Student: A helical phenylalanine, with a second one right beside it, marks this site on ribosomal RNA large subunit methyltransferase H from Metamycoplasma arthritidis. I have the target and a helical minibinder.

Target: MKLNIIAVGALTKEYKTLYEIYNKKVSFFSTINLIEIKEVTEPNIELKIKKETKLILEKIPKNSKVFYMSLTGKKMKSEEFASLLCEDNLTFIIGGSNGVEEKYFDNKICFSDLTFPHQLFRVILIEQIYRGFAINNNIKYHK

Starting binder: GRDKRRRLIAAILYRAYKNGLFDDFIEYIKEEDDKEYVERVKRVARELIKDPDVDPEFKKFLRKLLEALQ

Tutor: That residue is the target's Phe28. Everything I say about binding is estimated from modelled structures, with no experiment behind it. Each step makes replacements in the incumbent, the best binder so far, and is judged against it.

Student: Is the combination of p.Ile12Thr, p.Arg15Gln and p.Tyr37Lys something I'd regret ordering, binding-wise?

Tutor: Probably; predicted binding gets far worse, with no reliable pose. In the starting binder's first helix, Ile12 rests on target Phe29, while Arg15 lies along target Phe28, Phe29 and Ser30 and hydrogen-bonds to Thr31. In the third helix, Tyr37 covers target Ile139. All change together, so none can be singled out.

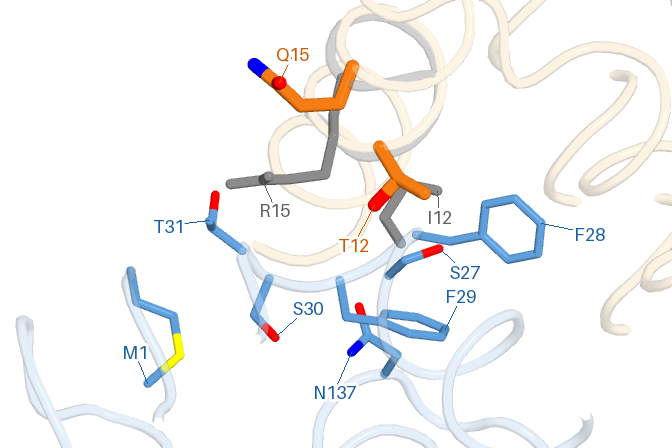
Replacements p.Arg15Gln and p.Ile12Thr, laid onto the earlier pose near target Phe28, Phe29 and Ser30, with old side chains gray, new ones orange and target residues blue. Dashes in these pictures mark polar contacts in a single prediction; the discussion ignores those that don't recur across predictions.

Student: Do p.Ile12Ser, p.Leu21Asn and p.Asp33Asn reduce the binder's affinity?

Tutor: No, predicted affinity increases, and all are carried forward. Ser12 trades isoleucine's contact with target Phe29 for a hydrogen bond to the backbone of target Phe28. Binder Arg15 shifts its hydrogen bond from target Thr31 to the Phe29 backbone, and binder Glu32 gains a salt bridge to target Lys25. Loop positions 21 and 33 make little or no contact either way, so serine is a plausible but unproven cause.

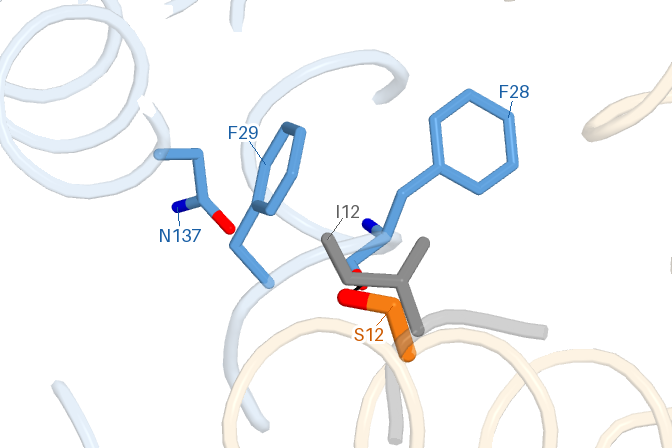
Replacement p.Ile12Ser beside target Phe28, Phe29 and Asn137.

Student: Does p.Tyr37Ala improve complementarity at the interface?

Tutor: No, modelled binding worsens greatly, and no dependable pose emerges. Alanine's methyl group presumably cannot cover target Ile139 as the ring does. This replacement comes alone, so the loss belongs to position 37.

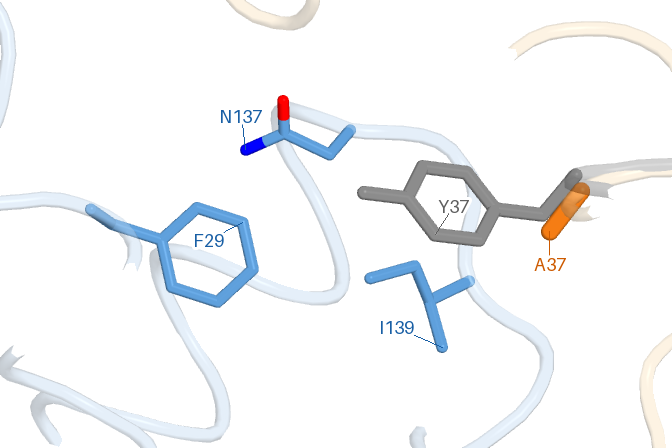
Replacement p.Tyr37Ala near target Phe29, Asn137 and Ile139.

Student: What is your best estimate: does p.Glu32Ile strengthen, weaken or preserve binding?

Tutor: It strengthens it, by this estimate, and joins the incumbent. This loop position gives up its salt bridge to target Lys25 and only grazes target Tyr130 and Ile139. A nonpolar side chain may suit those neighbours better than a charge, though such light contact hardly explains the gain.

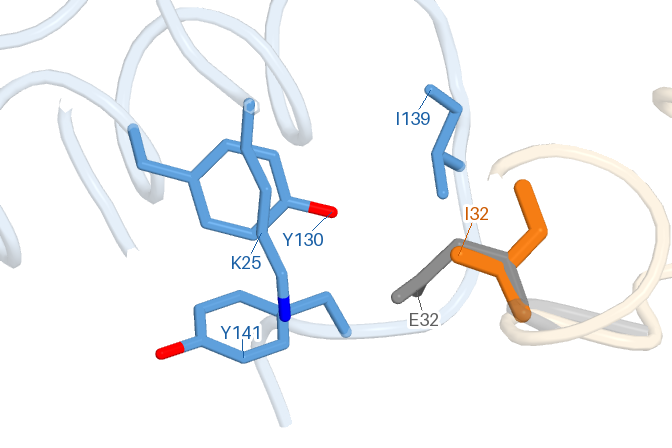
Replacement p.Glu32Ile among target Lys25, Tyr130 and Ile139.

Student: Is binding lost with p.Arg15His?

Tutor: Yes, predicted binding declines sharply. Arginine lies against target Phe29 and Ser30 and hydrogen-bonds to the Phe29 backbone. Histidine touches target Phe28 and Ser30 without that bond, and binder Ser12 loses its backbone bond too. The shorter ring probably cannot match arginine's reach.

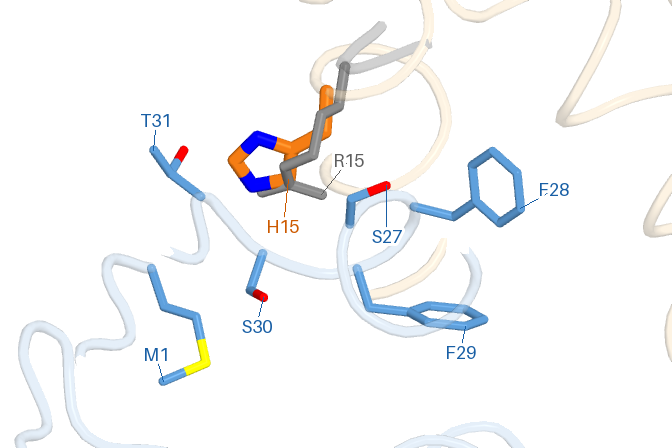
Replacement p.Arg15His near target Phe28, Phe29 and Ser30.

Student: Would I regret ordering p.Arg15Tyr?

Tutor: Probably; computed binding is again far worse. Tyrosine keeps the contacts with target Phe29 and Ser30, but hydrogen-bonds to the backbone of target Met1 instead of Phe29. Both rings miss the same bond, which suggests that arginine's flexible, hydrogen-donating side chain matters more than bulk.

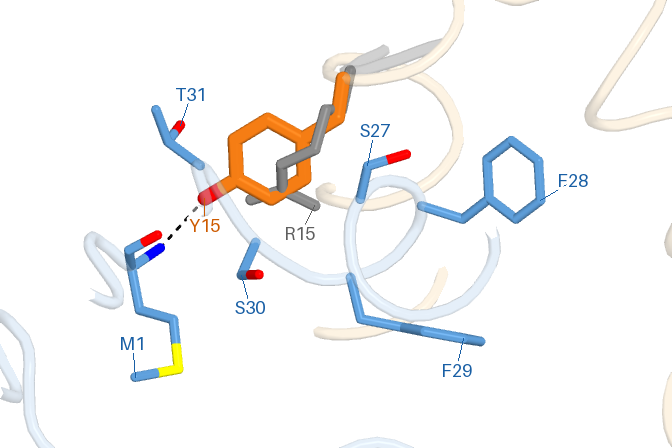
Replacement p.Arg15Tyr near target Met1, Phe29 and Ser30.

Student: Do p.Arg5Leu and p.Phe25Asn reduce affinity?

Tutor: No, affinity seems to increase in the model, and this becomes the incumbent. Early in the first helix, Leu5 sits against target Asn137, whereas arginine met Asn138. In the second helix, Asn25 still touches target Phe28, and binder Ser12 and Ile29 now close onto that ring, perhaps given room by the smaller residue. Binder Glu31 gains a salt bridge to target Lys25, while binder Asp24 loses its own to target Lys24. The credit cannot be divided.

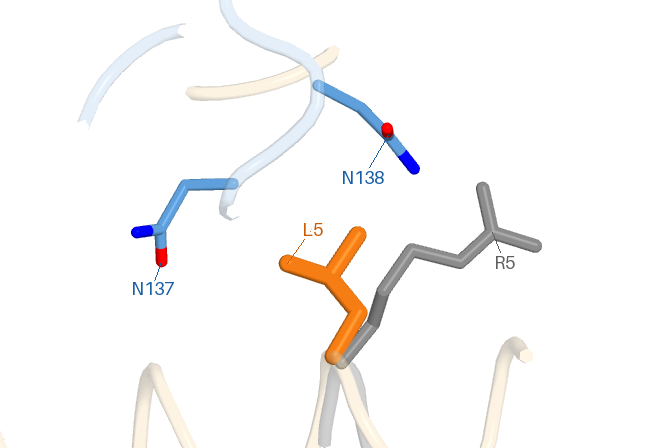
Replacement p.Arg5Leu beside target Asn137 and Asn138.

Student: Do p.Leu5Lys and p.Ser12Gln improve the fit?

Tutor: No, predicted binding worsens greatly. Lys5 leaves target Asn137 and only brushes Asn138. Gln12 touches target Phe28 and Phe29 and hydrogen-bonds to Asn137, but gives up serine's bond to the Phe28 backbone. Glutamine may be too long here, though the lost leucine contact could matter as much.

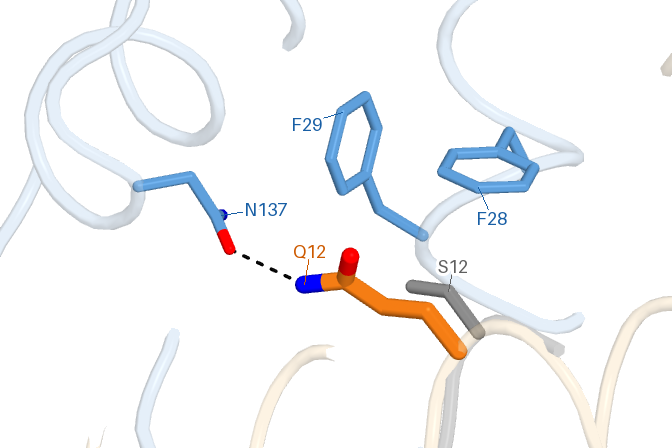
Replacement p.Ser12Gln near target Phe28, Phe29 and Asn137.

Student: Would you estimate that p.Tyr28Phe strengthens, weakens or preserves binding?

Tutor: It preserves it, by this estimate, and the incumbent stays. From the binder's second helix, either ring nestles against target Lys25, Phe28, Phe29 and Tyr130. The hydroxyl's hydrogen bond to Tyr130 disappears at no evident cost, so the ring seems to do the work.

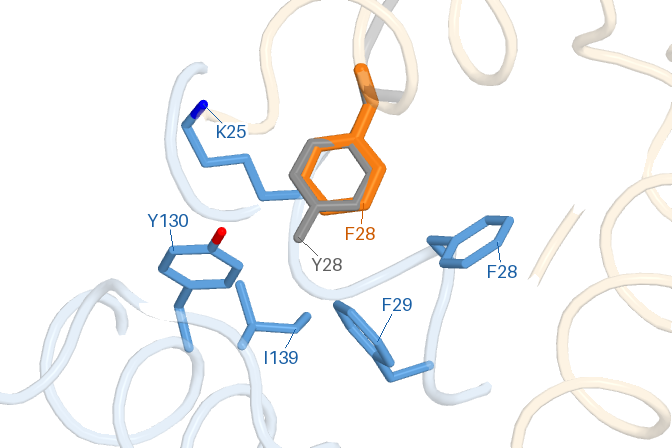
Replacement p.Tyr28Phe among target Lys25, Phe28, Phe29 and Tyr130.

Student: Is binding lost with p.Asp55Ser?

Tutor: No, it is predicted to be preserved. Neither residue at this loop position makes lasting contact with the target, so removing the charge plausibly matters little. The incumbent keeps aspartate.

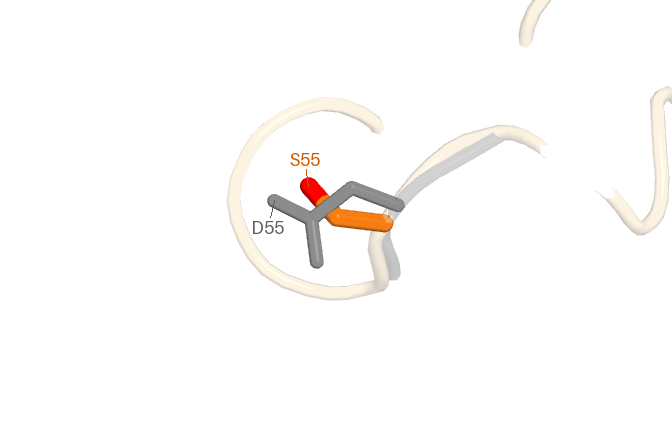
Replacement p.Asp55Ser, with no target residue close enough to draw.

Student: Are p.Leu5Ile, p.Leu8Phe and p.Glu31Pro together an order I'd regret?

Tutor: Probably; predicted binding gets far worse, and the binder finds no convincing placement. In the incumbent, Leu5 meets target Asn137, Leu8 grazes target Asn136 and Asn137, and Glu31 pairs with target Lys25. The new side chains could crowd the asparagines, and proline removes a charge and may distort the second helix. Any of these might be responsible.

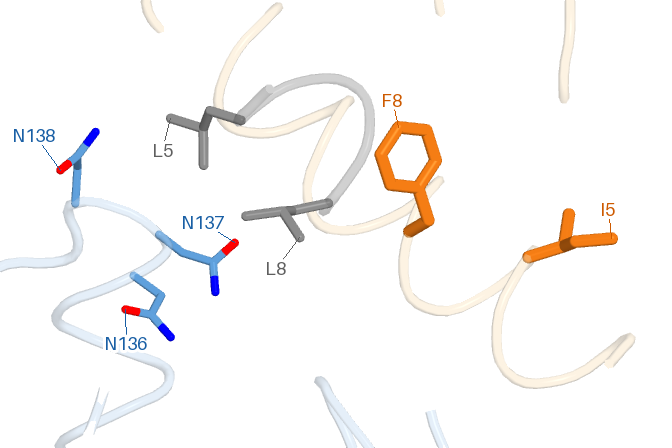
Replacements p.Leu8Phe and p.Leu5Ile near target Asn136, Asn137 and Asn138.

Student: Do p.Asn25Phe, p.Tyr28Phe and p.Pro52Gly reduce affinity?

Tutor: Yes, modelled affinity decreases. Both new rings touch target Phe28, but binder Ser12 and Ile29 no longer lie against it, and the target's Tyr130 loses its hydrogen bond. Binder Asp24 regains its salt bridge to target Lys24, evidently not enough to compensate. Loop position 52 stays off the interface, though glycine could loosen the fold.

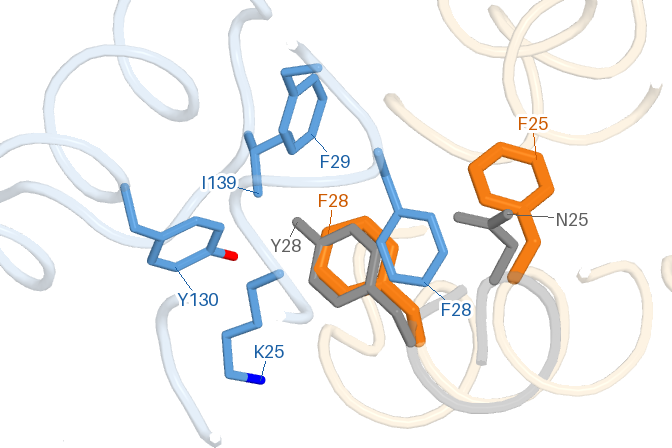
Replacements p.Tyr28Phe and p.Asn25Phe near target Phe28, Phe29 and Tyr130.

Student: Does complementarity improve with p.Lys4Arg, p.Asn25Phe and p.Tyr28Phe?

Tutor: No, computed binding worsens. Arg4, in the first helix, skims target Cys86 and Asn136, where lysine had no lasting contact. Binder Arg40 gains backbone hydrogen bonds to target Asn137 and Asn138. However, binder Ser12 and Ile29 again lose their packing against target Phe28, and binder Arg15 loses a bond to its backbone. The repeated decline casts suspicion on the paired phenylalanines, without isolating them.

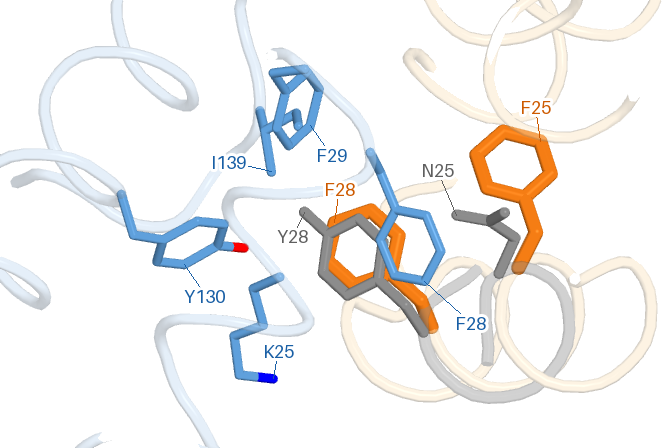
Replacements p.Tyr28Phe and p.Asn25Phe near target Lys25, Phe28 and Tyr130.

Student: What is your estimate for p.Ser12Glu with p.Tyr28Phe: stronger, weaker or preserved binding?

Tutor: Much weaker, by this estimate, with no trustworthy pose. Since p.Tyr28Phe is neutral alone, glutamate is the likelier cause. It is longer than serine, and its charged end cannot donate a hydrogen bond to the backbone of target Phe28.

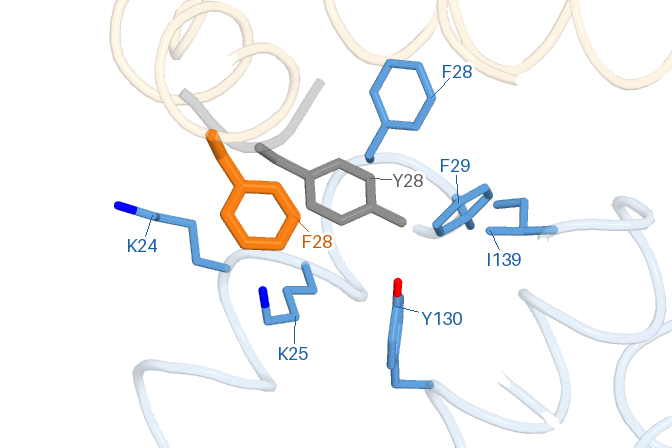
Replacement p.Tyr28Phe, laid onto the earlier pose near target Phe28, Phe29 and Tyr130.

Student: Is binding lost with p.Ser12Thr and p.Asn25Phe?

Tutor: No, the prediction is about level, and the incumbent stands. Thr12 rests on target Phe28 and Phe29 without serine's hydrogen bond, and Phe25 touches target Phe28 as asparagine does. Binder Asp24 gains contact with that ring as Ile29 loses it, and binder Glu31 loses its salt bridge. So neither serine's bond nor Asn25 appears indispensable, at least when both change together.

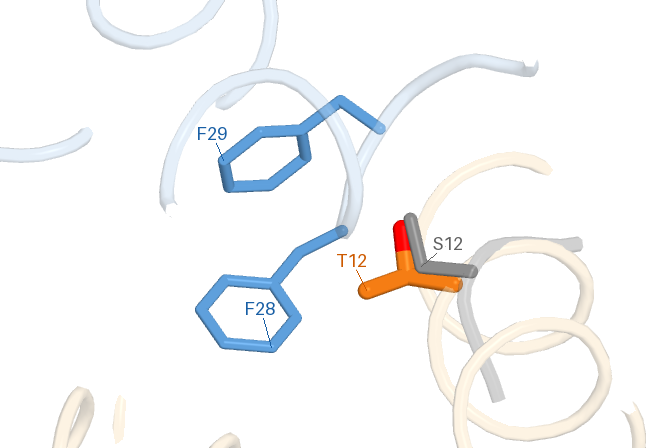
Replacement p.Ser12Thr beside target Phe28 and Phe29.

Student: Might I regret ordering p.Asn25Pro?

Tutor: Probably; predicted binding gets far worse. Proline still touches target Phe28, and binder Tyr37 now does too, so contacts don't explain it. Proline lacks a backbone amide hydrogen and may disturb the second helix, which asparagine and phenylalanine can both accommodate.

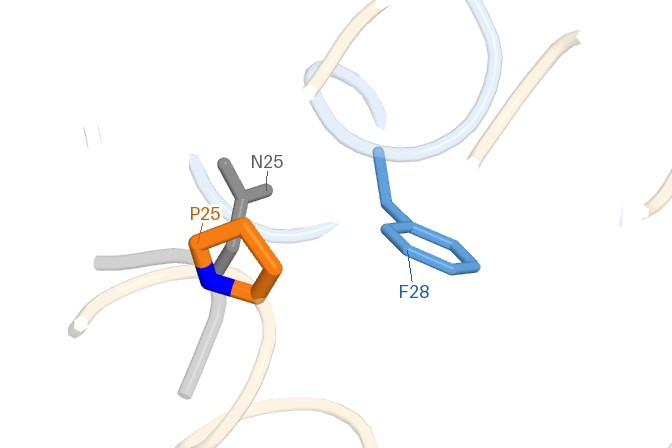
Replacement p.Asn25Pro beside target Phe28.

Student: Do p.Asp24Ala and p.Glu27Asp lower affinity?

Tutor: Yes, affinity seems to decrease in the model. Both sit in the second helix, where position 24 still touches target Lys24 and position 27 keeps its salt bridge to it. Less negative charge near that lysine, or aspartate's shorter reach, might matter, but the contacts leave this unresolved.

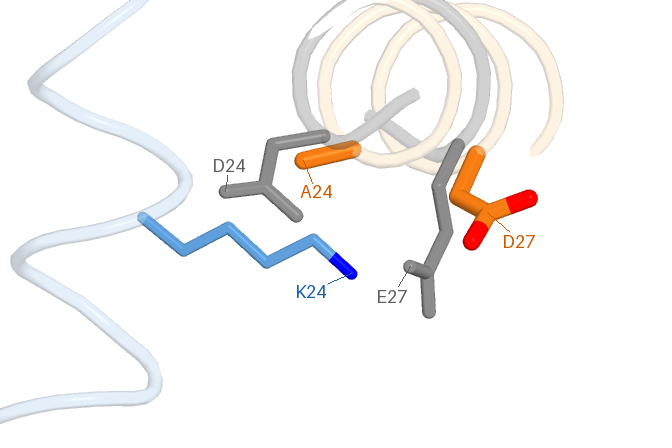
Replacements p.Asp24Ala and p.Glu27Asp beside target Lys24.

Student: Do p.Asp24Gln and p.Tyr37Met make the interface more complementary?

Tutor: No, predicted binding worsens greatly, and the pose becomes uncertain. Glutamine removes a charge beside target Lys24, and methionine replaces the ring on target Ile139. Given the result with p.Tyr37Ala, I suspect that a flexible chain is a poor substitute for the ring, though glutamine may contribute.

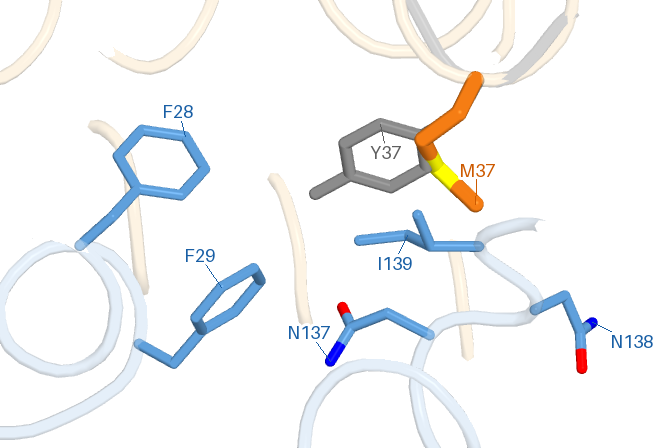
Replacement p.Tyr37Met, laid onto the earlier pose near target Phe29, Asn137 and Ile139.

Student: Can you estimate whether p.Asn33Arg and p.Asp34Asn strengthen, weaken or preserve binding?

Tutor: They weaken it greatly, by this estimate. In the binder's loop, Asn33 grazes target Lys140, while Asp34 lies against it and hydrogen-bonds to its backbone. Arg33 makes no lasting contact, and Asn34 bonds to the backbone of target Asn138 instead. The loop loses its hold on the lysine, and its more positive charge may be unwelcome there.

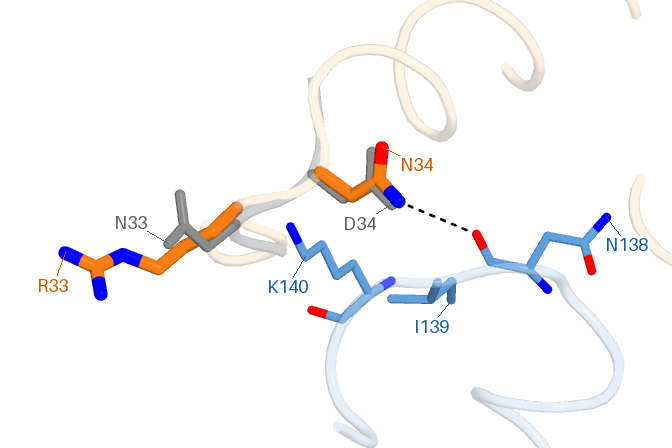
Replacements p.Asp34Asn and p.Asn33Arg near target Asn138, Ile139 and Lys140.

Student: Which design comes out best overall?

Tutor: The incumbent carrying p.Arg5Leu, p.Ile12Ser, p.Leu21Asn, p.Phe25Asn, p.Glu32Ile and p.Asp33Asn. It is predicted to bind far better than the start, with a confidently modelled interface.

Final binder: GRDKLRRLIAASLYRAYKNGNFDDNIEYIKEINDKEYVERVKRVARELIKDPDVDPEFKKFLRKLLEALQ

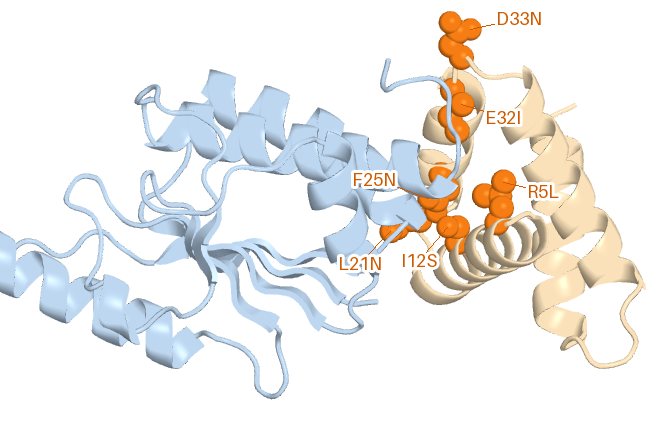
The whole final complex, with the target pale blue, the binder pale orange and side chains that differ from the start as orange spheres.

Student: So what does this target want from a binder?

Tutor: The predictions favor surrounding target Phe28 and Phe29 with an aromatic ring at binder position 28, a small residue such as serine at 12, and arginine at 15 to reach the backbone. Position 25 accepts asparagine or, in some combinations, phenylalanine, with Ile29 alongside. Binder Tyr37 should cover target Ile139, and isoleucine is preferred to glutamate at 32. With less certainty, they favor binder Leu5 against target Asn137, and acidic residues facing the target's lysines: Asp24 and Glu27 at Lys24, Glu31 at Lys25, and Asp34 at Lys140.

They disfavor histidine or tyrosine at binder position 15, losing the ring at 37, and proline in the second helix. On evidence from combined replacements only, they also discourage long side chains at 12, phenylalanines at both 25 and 28, and a more positive loop at 33 and 34.